Interviewer: How does a small helical protein grip a surface made largely of loops, where positive charges sit among polar groups and small hydrophobic side chains? That is the problem posed by this site on a DNA-deoxyinosine glycosylase from Reinekea.

The target is: MSDLIQSFSVASGKAPTTLILGSIPGVASLEASQYYAHPRNAFWPIVCAYYGIDINQDYNVRLEQLNQNGVALWDVLKNAERKGSLDSAIKKHSIIANPIDQWLATQERVKKILLNGGTAKKEFMRHFASYIKNRDIDVIACPSTSPAYAAMRFEEKQQRWHAALSKC

The starting binder, an 81-residue minibinder, is: SNLKRLLSKMTVKEIFELAREKIREYRRTGDERILEALYDIFSYLEKYLLKALKKEGMDIETVNRYYDEYYEILKEFEKAL

In silico complex, binder last:
């Protein structure tokens, strides 16, 4: 039997320049109530290395420092039904998206959106392509940081993420 | 369910072999019931490995080897979709 999954609220500082979107939290993240909480998720190693954030700090401190660098975290999906953590298990007709367009309308400094993985890319474009088409915002697809995405080695994931983070 | 009960009586290595067998069967048949069983198997494995990673009695090197094999099986599964 699938579980009804509810994603977290947006995690942002006052004037973000970059929004990073996953699809919806995995099991470990839901259990911890933290973005990208699975111990083998590449997200925190990648962003902490880029911004010089000490990865051994508590989650709230790491998140605050990430937000101070102008990065907001959210997910494309507000609700979905799913068994486990695999994006391929999401029941398509159960999807409800977060009101990302409404939030972006209040965030004049956001010029870049990074999409964490293929499901985030697919769902973002499905729900928001018309909105983003008329705005001066770079939308960049990044390789999934999920431990389930094993096809790409960590070093290549990091190189692609750092390139996306550095793009002006 | 009967599958969840069966999985609870199997070693992790036996579950890996079951997953591989189901992936091959799905490639041959496209049977949606096999796909549903695979999602149940992967959900079970994920919870098992996450618990093991939190150091409930299995050494970390063994847990890491199981994760490596699990990820290889997931790569094979992705190709079958």
């Amino acid at each position: 039997m699938s579980d009804l999954i509810q994603s977290f609220s947006v995690a942002s500082g006052k004037a973000p320049t970059t929004l990073i979107l996953g699809s919806i939290p995995g099991v470990a993240s839901l259990e911890a109530s933290q973005y990208y909480a699975h111990p083998r998720n590449a997200f925190w190693p990648i962003v902490c290395a880029y911004y010089g954030i000490d990865i051994n700090q508590d989650y709230n401190v790491r998140l605050e420092q990430l937000n101070q660098n102008g990065v907001a975290l959210w997910d494309v999906l507000k609700n979905a039904e799913r068994k486990g953590s695999l994006d391929s298990a999401i029941k398509k007709h159960s999807i409800i998206a977060n009101p990302i367009d409404q939030w972006l309308a209040t965030q004049e400094r956001v010029k870049k959106i990074l999409l964490n993985g293929g499901t985030a890319k697919k769902e973002f474009m499905r729900h928001f392509a018309s909105y983003i088409k008329n705005r001066d915002i770079d939308v960049i697809a990044c390789p999934s940081t999920s431990p389930a995405y094993a096809a790409m080695r960590f070093e290549e994931k990091q190189q692609r993420w750092h390139a996306a983070l550095s793009k002006c | 369910s009967n599958l969840k009960r069966l999985l609870s009586k199997m070693t992790v290595k036996e579950i890996f072999e079951l997953a591989r067998e189901k992936i091959r069967e799905y490639r041959r048949t496209g049977d949606e019931r096999i796909l549903e069983a695979l999602y149940d198997i992967f959900s079970y494995l994920e919870k098992y490995l996450l618990k093991a990673l939190k150091k409930e009695g299995m050494d970390i090197e063994t847990v890491n080897r199981y994760y490596d094999e699990y990820y290889e099986i997931l790569k094979e599964f992705e190709k079958a979709l």

Designer: Its third and fourth helices face the site. All structures and outcomes here are computed, not measured. Each design is compared with the incumbent, the best so far.

Interviewer: Take L50Y with K55R. L50 rests on target A28 and P39, while K55, in a loop, has no steady contact. Is this predicted to improve on the start?

Designer: No, it is a large step backward, with no reliable binding arrangement. Tyrosine may be too bulky there, though K55R could contribute.

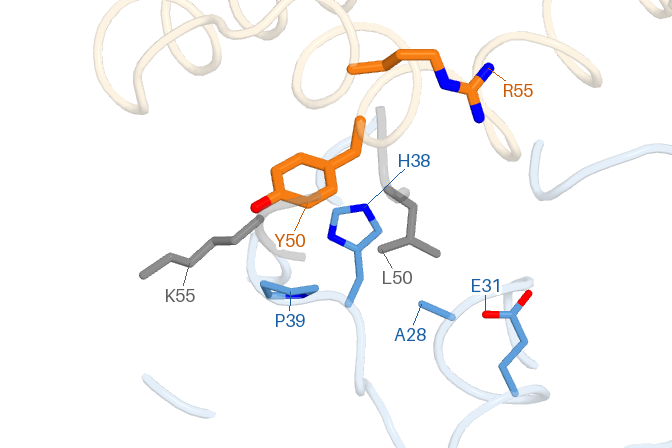
L50Y with K55R, overlaid on the starting pose near target A28, H38 and P39, with old side chains gray, new ones orange and target residues blue. Here and below, any dashes link polar atoms that lie close in one sampled model; the text follows the consensus of the predictions, so the two can differ.

Interviewer: F42 and L74 both touch target L86, and L74 also reaches target A148. Do F42L and L74I cost any binding?

Designer: No, predicted binding improves, and this becomes the incumbent. L42 only grazes target L86, but I74 stays against it and binder F77 joins in. The hydrophobic cluster may fit better this way.

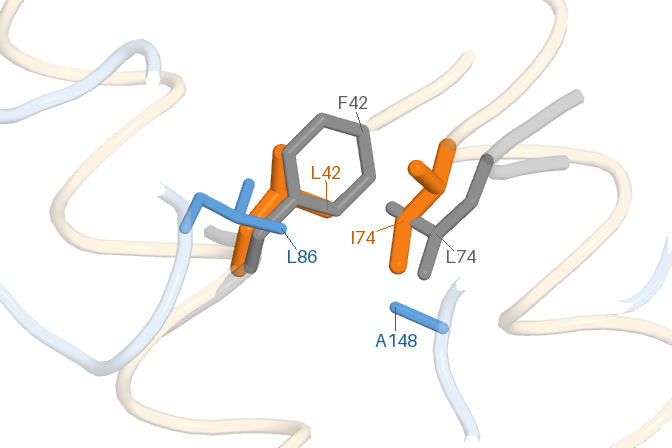
F42L and L74I beside target L86 and A148.

Interviewer: S43 skims target K83 and G84. Y67 hydrogen-bonds to target H38 and lies against it and R40. I need something at least as good as the incumbent. Does S43A with Y67F clear that bar?

Designer: Yes, the prediction far surpasses it, so both mutations stay. A43 remains peripheral. F67 keeps its packing on target H38, which now hydrogen-bonds to binder Y71, and binder Y39 gains contact with target L86. Removing the hydroxyl at 67 may let the neighbors settle better, although alanine could also help by favoring the helix.

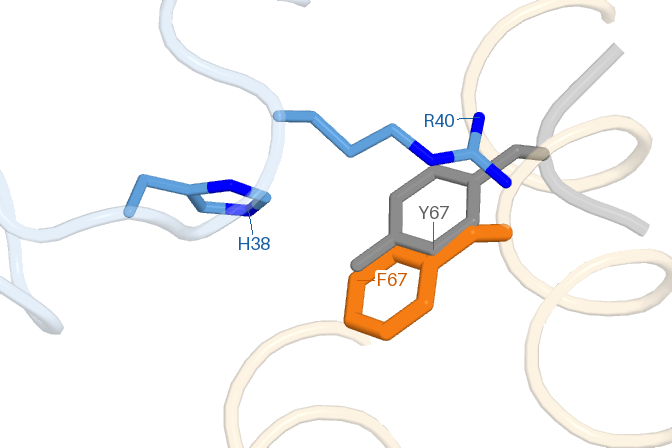
Y67F beside target H38 and R40.

Interviewer: A43 sits at the edge of target K83 and G84, and E46 touches target V27 and hydrogen-bonds to S85. Is A43I with E46L a predicted improvement?

Designer: No, it is much worse, with no convincing pose. Leucine cannot make that hydrogen bond, and isoleucine may crowd the target loop.

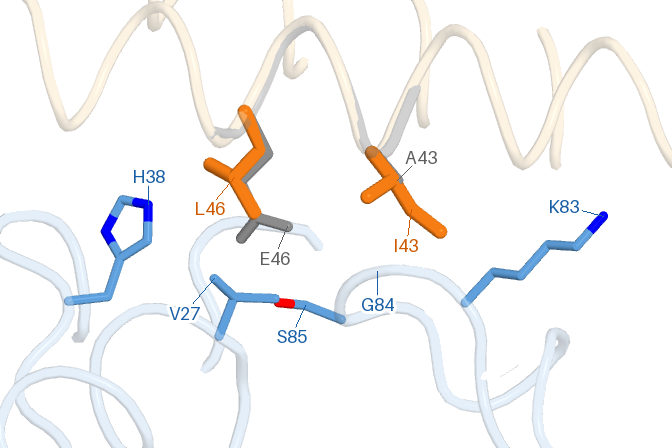
A43I and E46L overlaid on the incumbent's pose near target V27, K83, G84 and S85.

Interviewer: Y39 lies against target K83, L86, S88 and A89, hydrogen-bonding to S88. L81 just brushes that serine. Is there a cost to Y39W with L81Y?

Designer: Yes, predicted binding drops. Y81 stays marginal, and W39 keeps the packing without the hydrogen bonds. Binder F77 loses target L86 and binder I74 loses target A148, so the larger rings may disturb nearby packing.

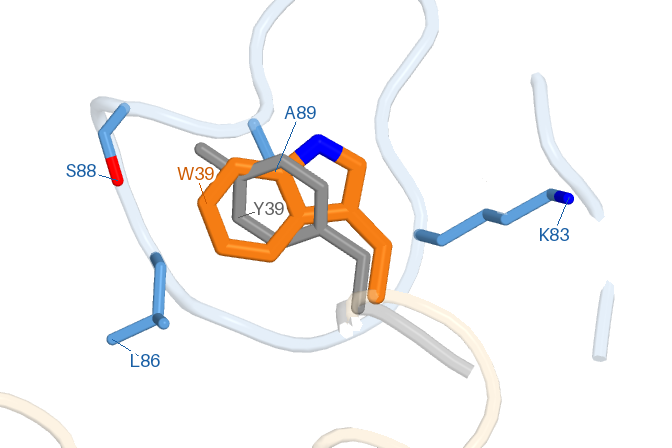
Y39W beside target K83, L86, S88 and A89.

Interviewer: Y71 hydrogen-bonds to target H38 and packs against H38, P147 and A148. I74 touches target L86 and A148. Does Y71E with I74L at least match the incumbent?

Designer: No, it is predicted to fall short. L74 keeps the same partners, and E71 forms a salt bridge with target R40. That ion pair probably cannot repay the tyrosine's lost packing and hydrogen bond.

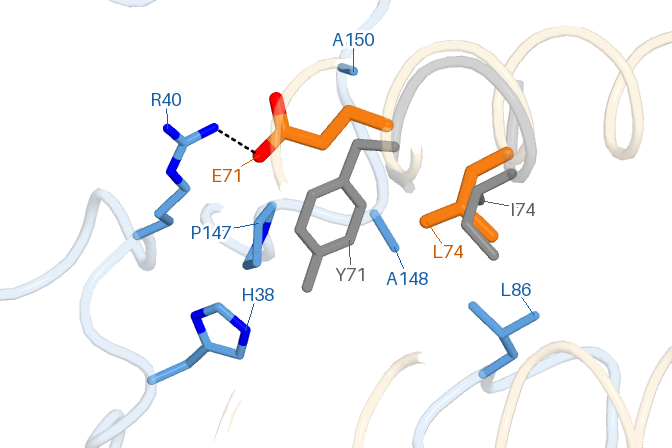
Y71E and I74L beside target H38, R40, L86, P147 and A148.

Interviewer: E36 forms salt bridges with target K83 and K91, and L50 touches target A28. Should we expect E36H with L50M to be an improvement?

Designer: No, a major setback is predicted, and the binder finds no dependable placement. Histidine gives up the negative charge facing the lysines, and flexible methionine may fit less well than leucine.

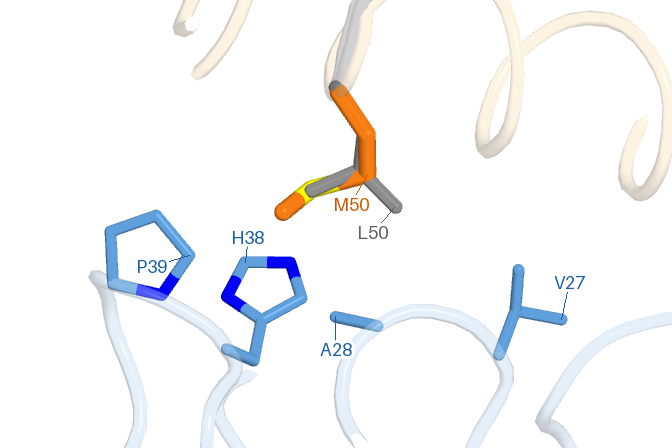
L50M overlaid on the incumbent's pose near target V27, A28, H38 and P39.

Interviewer: D40 makes a salt bridge with target K83, and Y71 sits against target H38, P147 and A148. Do we sacrifice anything with D40Y and Y71F?

Designer: Yes, a great deal of predicted binding, and the pose becomes uncertain. The mutations remove both the charge facing K83 and the hydroxyl available to H38. Either might matter.

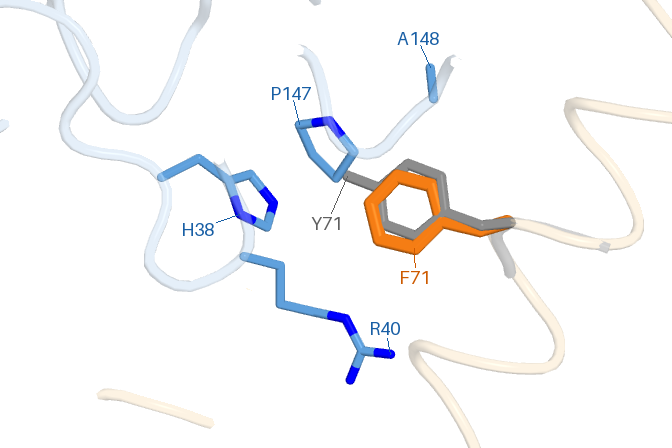
Y71F beside target H38, R40, P147 and A148.

Interviewer: With E36 paired to the target's lysines and F67 against target H38, does E36R with F67L meet the incumbent's standard?

Designer: No, it misses by far, with no trustworthy complex predicted. Arginine probably repels the lysines, while leucine lacks a flat ring to lay against histidine.

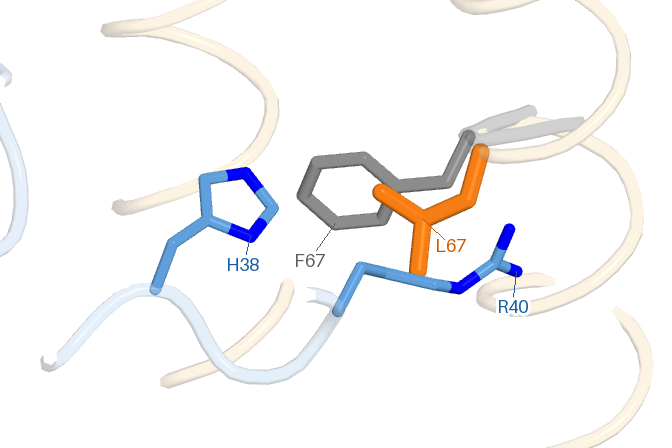
F67L overlaid on the incumbent's pose near target H38 and R40.

Interviewer: F67 contacts target H38, and F77 contacts target L86. Is F67Y with F77T predicted to do better?

Designer: No, it is a step back. Y67 regains its hydrogen bond to H38, but T77 makes no lasting contact. Binder Y39 also leaves target L86, and binder D68 loses a salt bridge to target R40. Poorer coverage of L86 is a plausible cause.

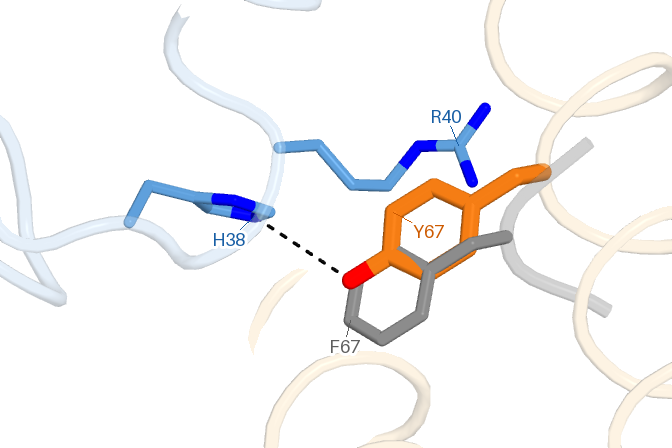
F67Y beside target H38 and R40.

Interviewer: Suppose F67Y comes with D40N, changing the ring on target H38 and the acid paired with target K83. Does binding suffer?

Designer: Yes, heavily, in the prediction. N40 hydrogen-bonds to K83 but cannot form a salt bridge. Y67 packs on target H38 and R40, while binder Y71 loses its hydrogen bond to H38. Both returns to tyrosine fare poorly, which suggests a preference for phenylalanine without isolating it.

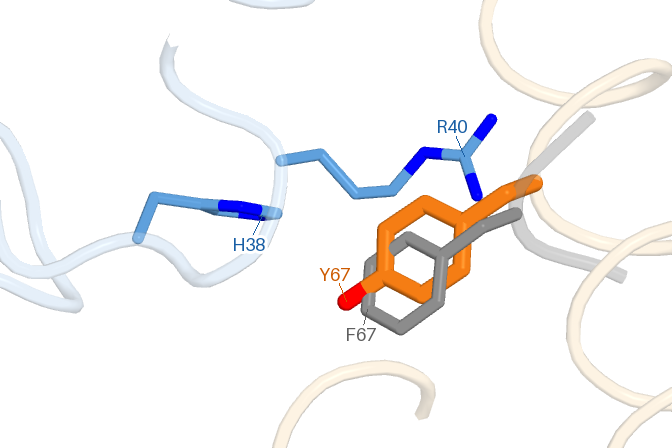
F67Y beside target H38 and R40.

Interviewer: L42 hardly reaches target L86, and E78 grazes target L86 and A148. Is L42F with E78D at least as good as the incumbent?

Designer: Yes, it is predicted to be better, and it takes over. The restored F42 packs on L86, D78 only brushes A148, and binder L50 gains target H38. Fuller coverage of L86 may explain it, hinting that the earlier F42L gain owed more to L74I.

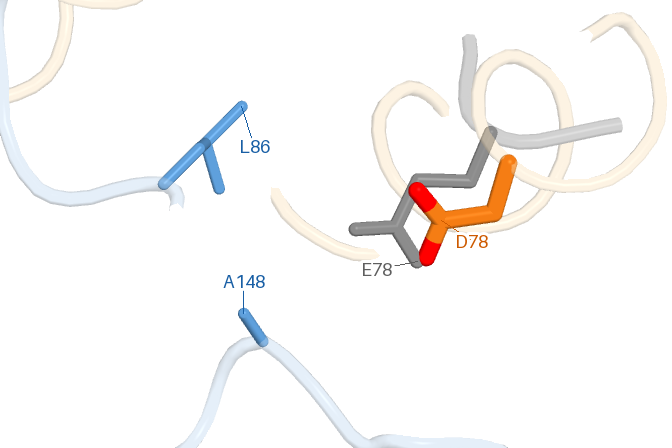
E78D beside target L86 and A148.

Interviewer: L53 rests on target P39, and N64 has a backbone hydrogen bond with target R40. Is L53Y with N64D a predicted advance?

Designer: No, it is roughly equal, so the incumbent stays. Y53 still covers P39, and D64 keeps the hydrogen bond and adds a salt bridge to R40. The contacts do not explain why that brings no gain.

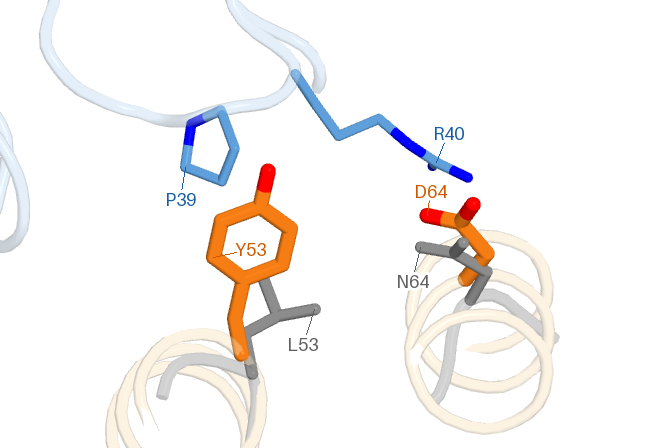
L53Y and N64D beside target P39 and R40.

Interviewer: Y39 packs on target L86, S88 and A89 and hydrogen-bonds to S88, while K47 touches target V27. Do Y39F and K47V cost us anything?

Designer: No, predicted binding holds about level, and the incumbent remains. F39 packs on target K83, S88 and A89, and V47 scarcely reaches V27. The hydroxyl at 39 seems dispensable, so the tryptophan design may have suffered more from bulk than from lost hydrogen bonds.

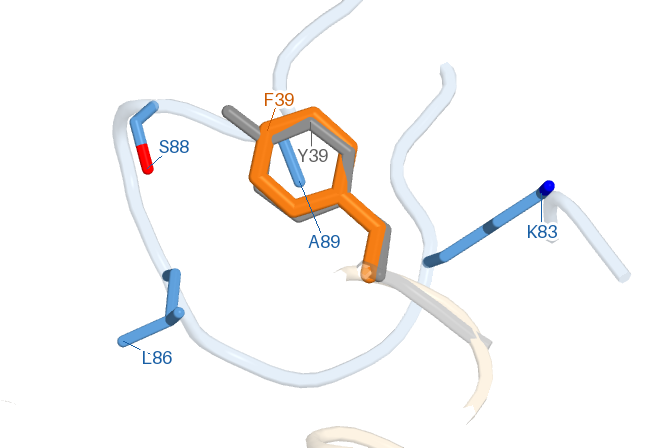
Y39F beside target K83, L86, S88 and A89.

Interviewer: K47 lies against target V27, and F77 against target L86. Does K47E with F77Y reach the bar?

Designer: No, it is predicted to fall far below, without a credible pose. The added hydroxyl may be awkward beside L86, or the charge reversal at 47 may be responsible.

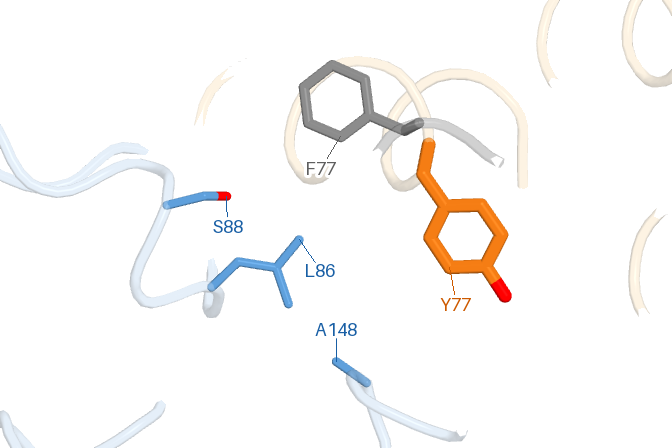
F77Y beside target L86, S88 and A148.

Interviewer: K4, on the first helix, makes no steady target contact, and N64 has its backbone hydrogen bond with target R40. Is K4Y with N64E expected to improve matters?

Designer: No, the prediction is far poorer and the placement unclear. Aspartate was tolerated at 64, so charge alone is an unlikely cause. Glutamate's length or an effect of K4Y on the fold could matter, but the contacts cannot tell us.

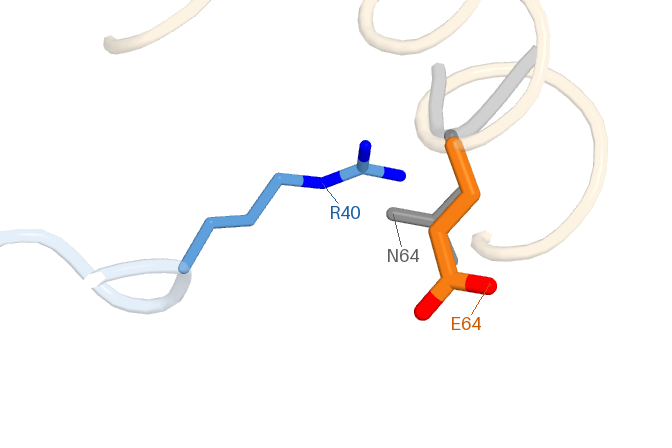
N64E overlaid on the incumbent's pose near target R40.

Interviewer: L50 touches target A28 and H38, and F77 touches target L86. Is there a price for L50E with F77W?

Designer: Yes, a steep predicted loss, with no well-defined complex. Glutamate puts a charge into a largely nonpolar contact, and tryptophan may overfill the space beside L86.

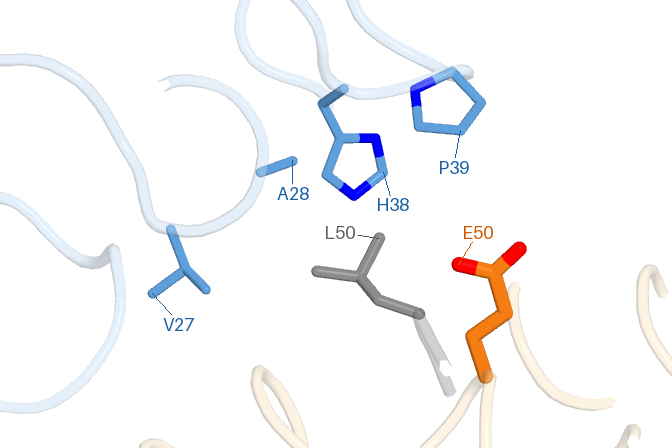
L50E overlaid on the incumbent's pose near target V27, A28, H38 and P39.

Interviewer: F42 packs on target L86, and L53 on target P39. Can F42R with L53K hold the incumbent's level?

Designer: No, it is predicted to fall far short, and no reliable pose emerges. Both mutations put positive charge against nonpolar partners, on a site that is already positive, which probably hurts.

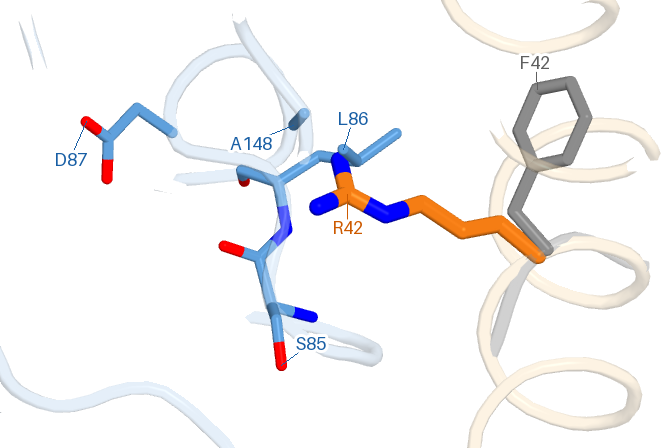
F42R overlaid on the incumbent's pose near target S85, L86, D87 and A148.

Interviewer: Which design is best overall?

Designer: The one formed by L42F and E78D. Relative to the start it carries S43A, Y67F, L74I and E78D, with F42 restored. It is predicted to bind far better, with a confidently modelled interface.

Its sequence is: SNLKRLLSKMTVKEIFELAREKIREYRRTGDERILEALYDIFAYLEKYLLKALKKEGMDIETVNRYFDEYYEIIKEFDKAL

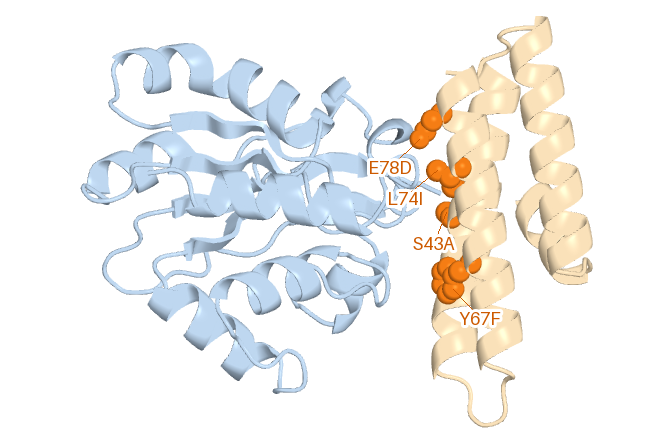
The whole final complex, with the target pale blue, the binder pale orange and side chains that differ from the start as orange spheres.

Interviewer: What does this target want from a binder?

Designer: Mutations came in pairs, so individual preferences are inferences. The predictions favor hydrophobic coverage of target L86 by binder F42, I74 and F77, with tyrosine or phenylalanine at 39 against target S88 and A89. Around target H38 they favor binder F67 for packing and Y71 for a hydrogen bond and contact with target P147 and A148. Binder L50 suits target A28, and leucine or tyrosine at 53 suits target P39.

They also favor acids at binder 36 and 40 facing target K83, binder D68 paired with target R40, binder E46 hydrogen-bonded to target S85, and a small residue at binder 43. They argue against removing those acids, charging the hydrophobic contacts, or enlarging binder 39, 50 and 77. An extra salt bridge or hydrogen bond does not by itself ensure better predicted binding.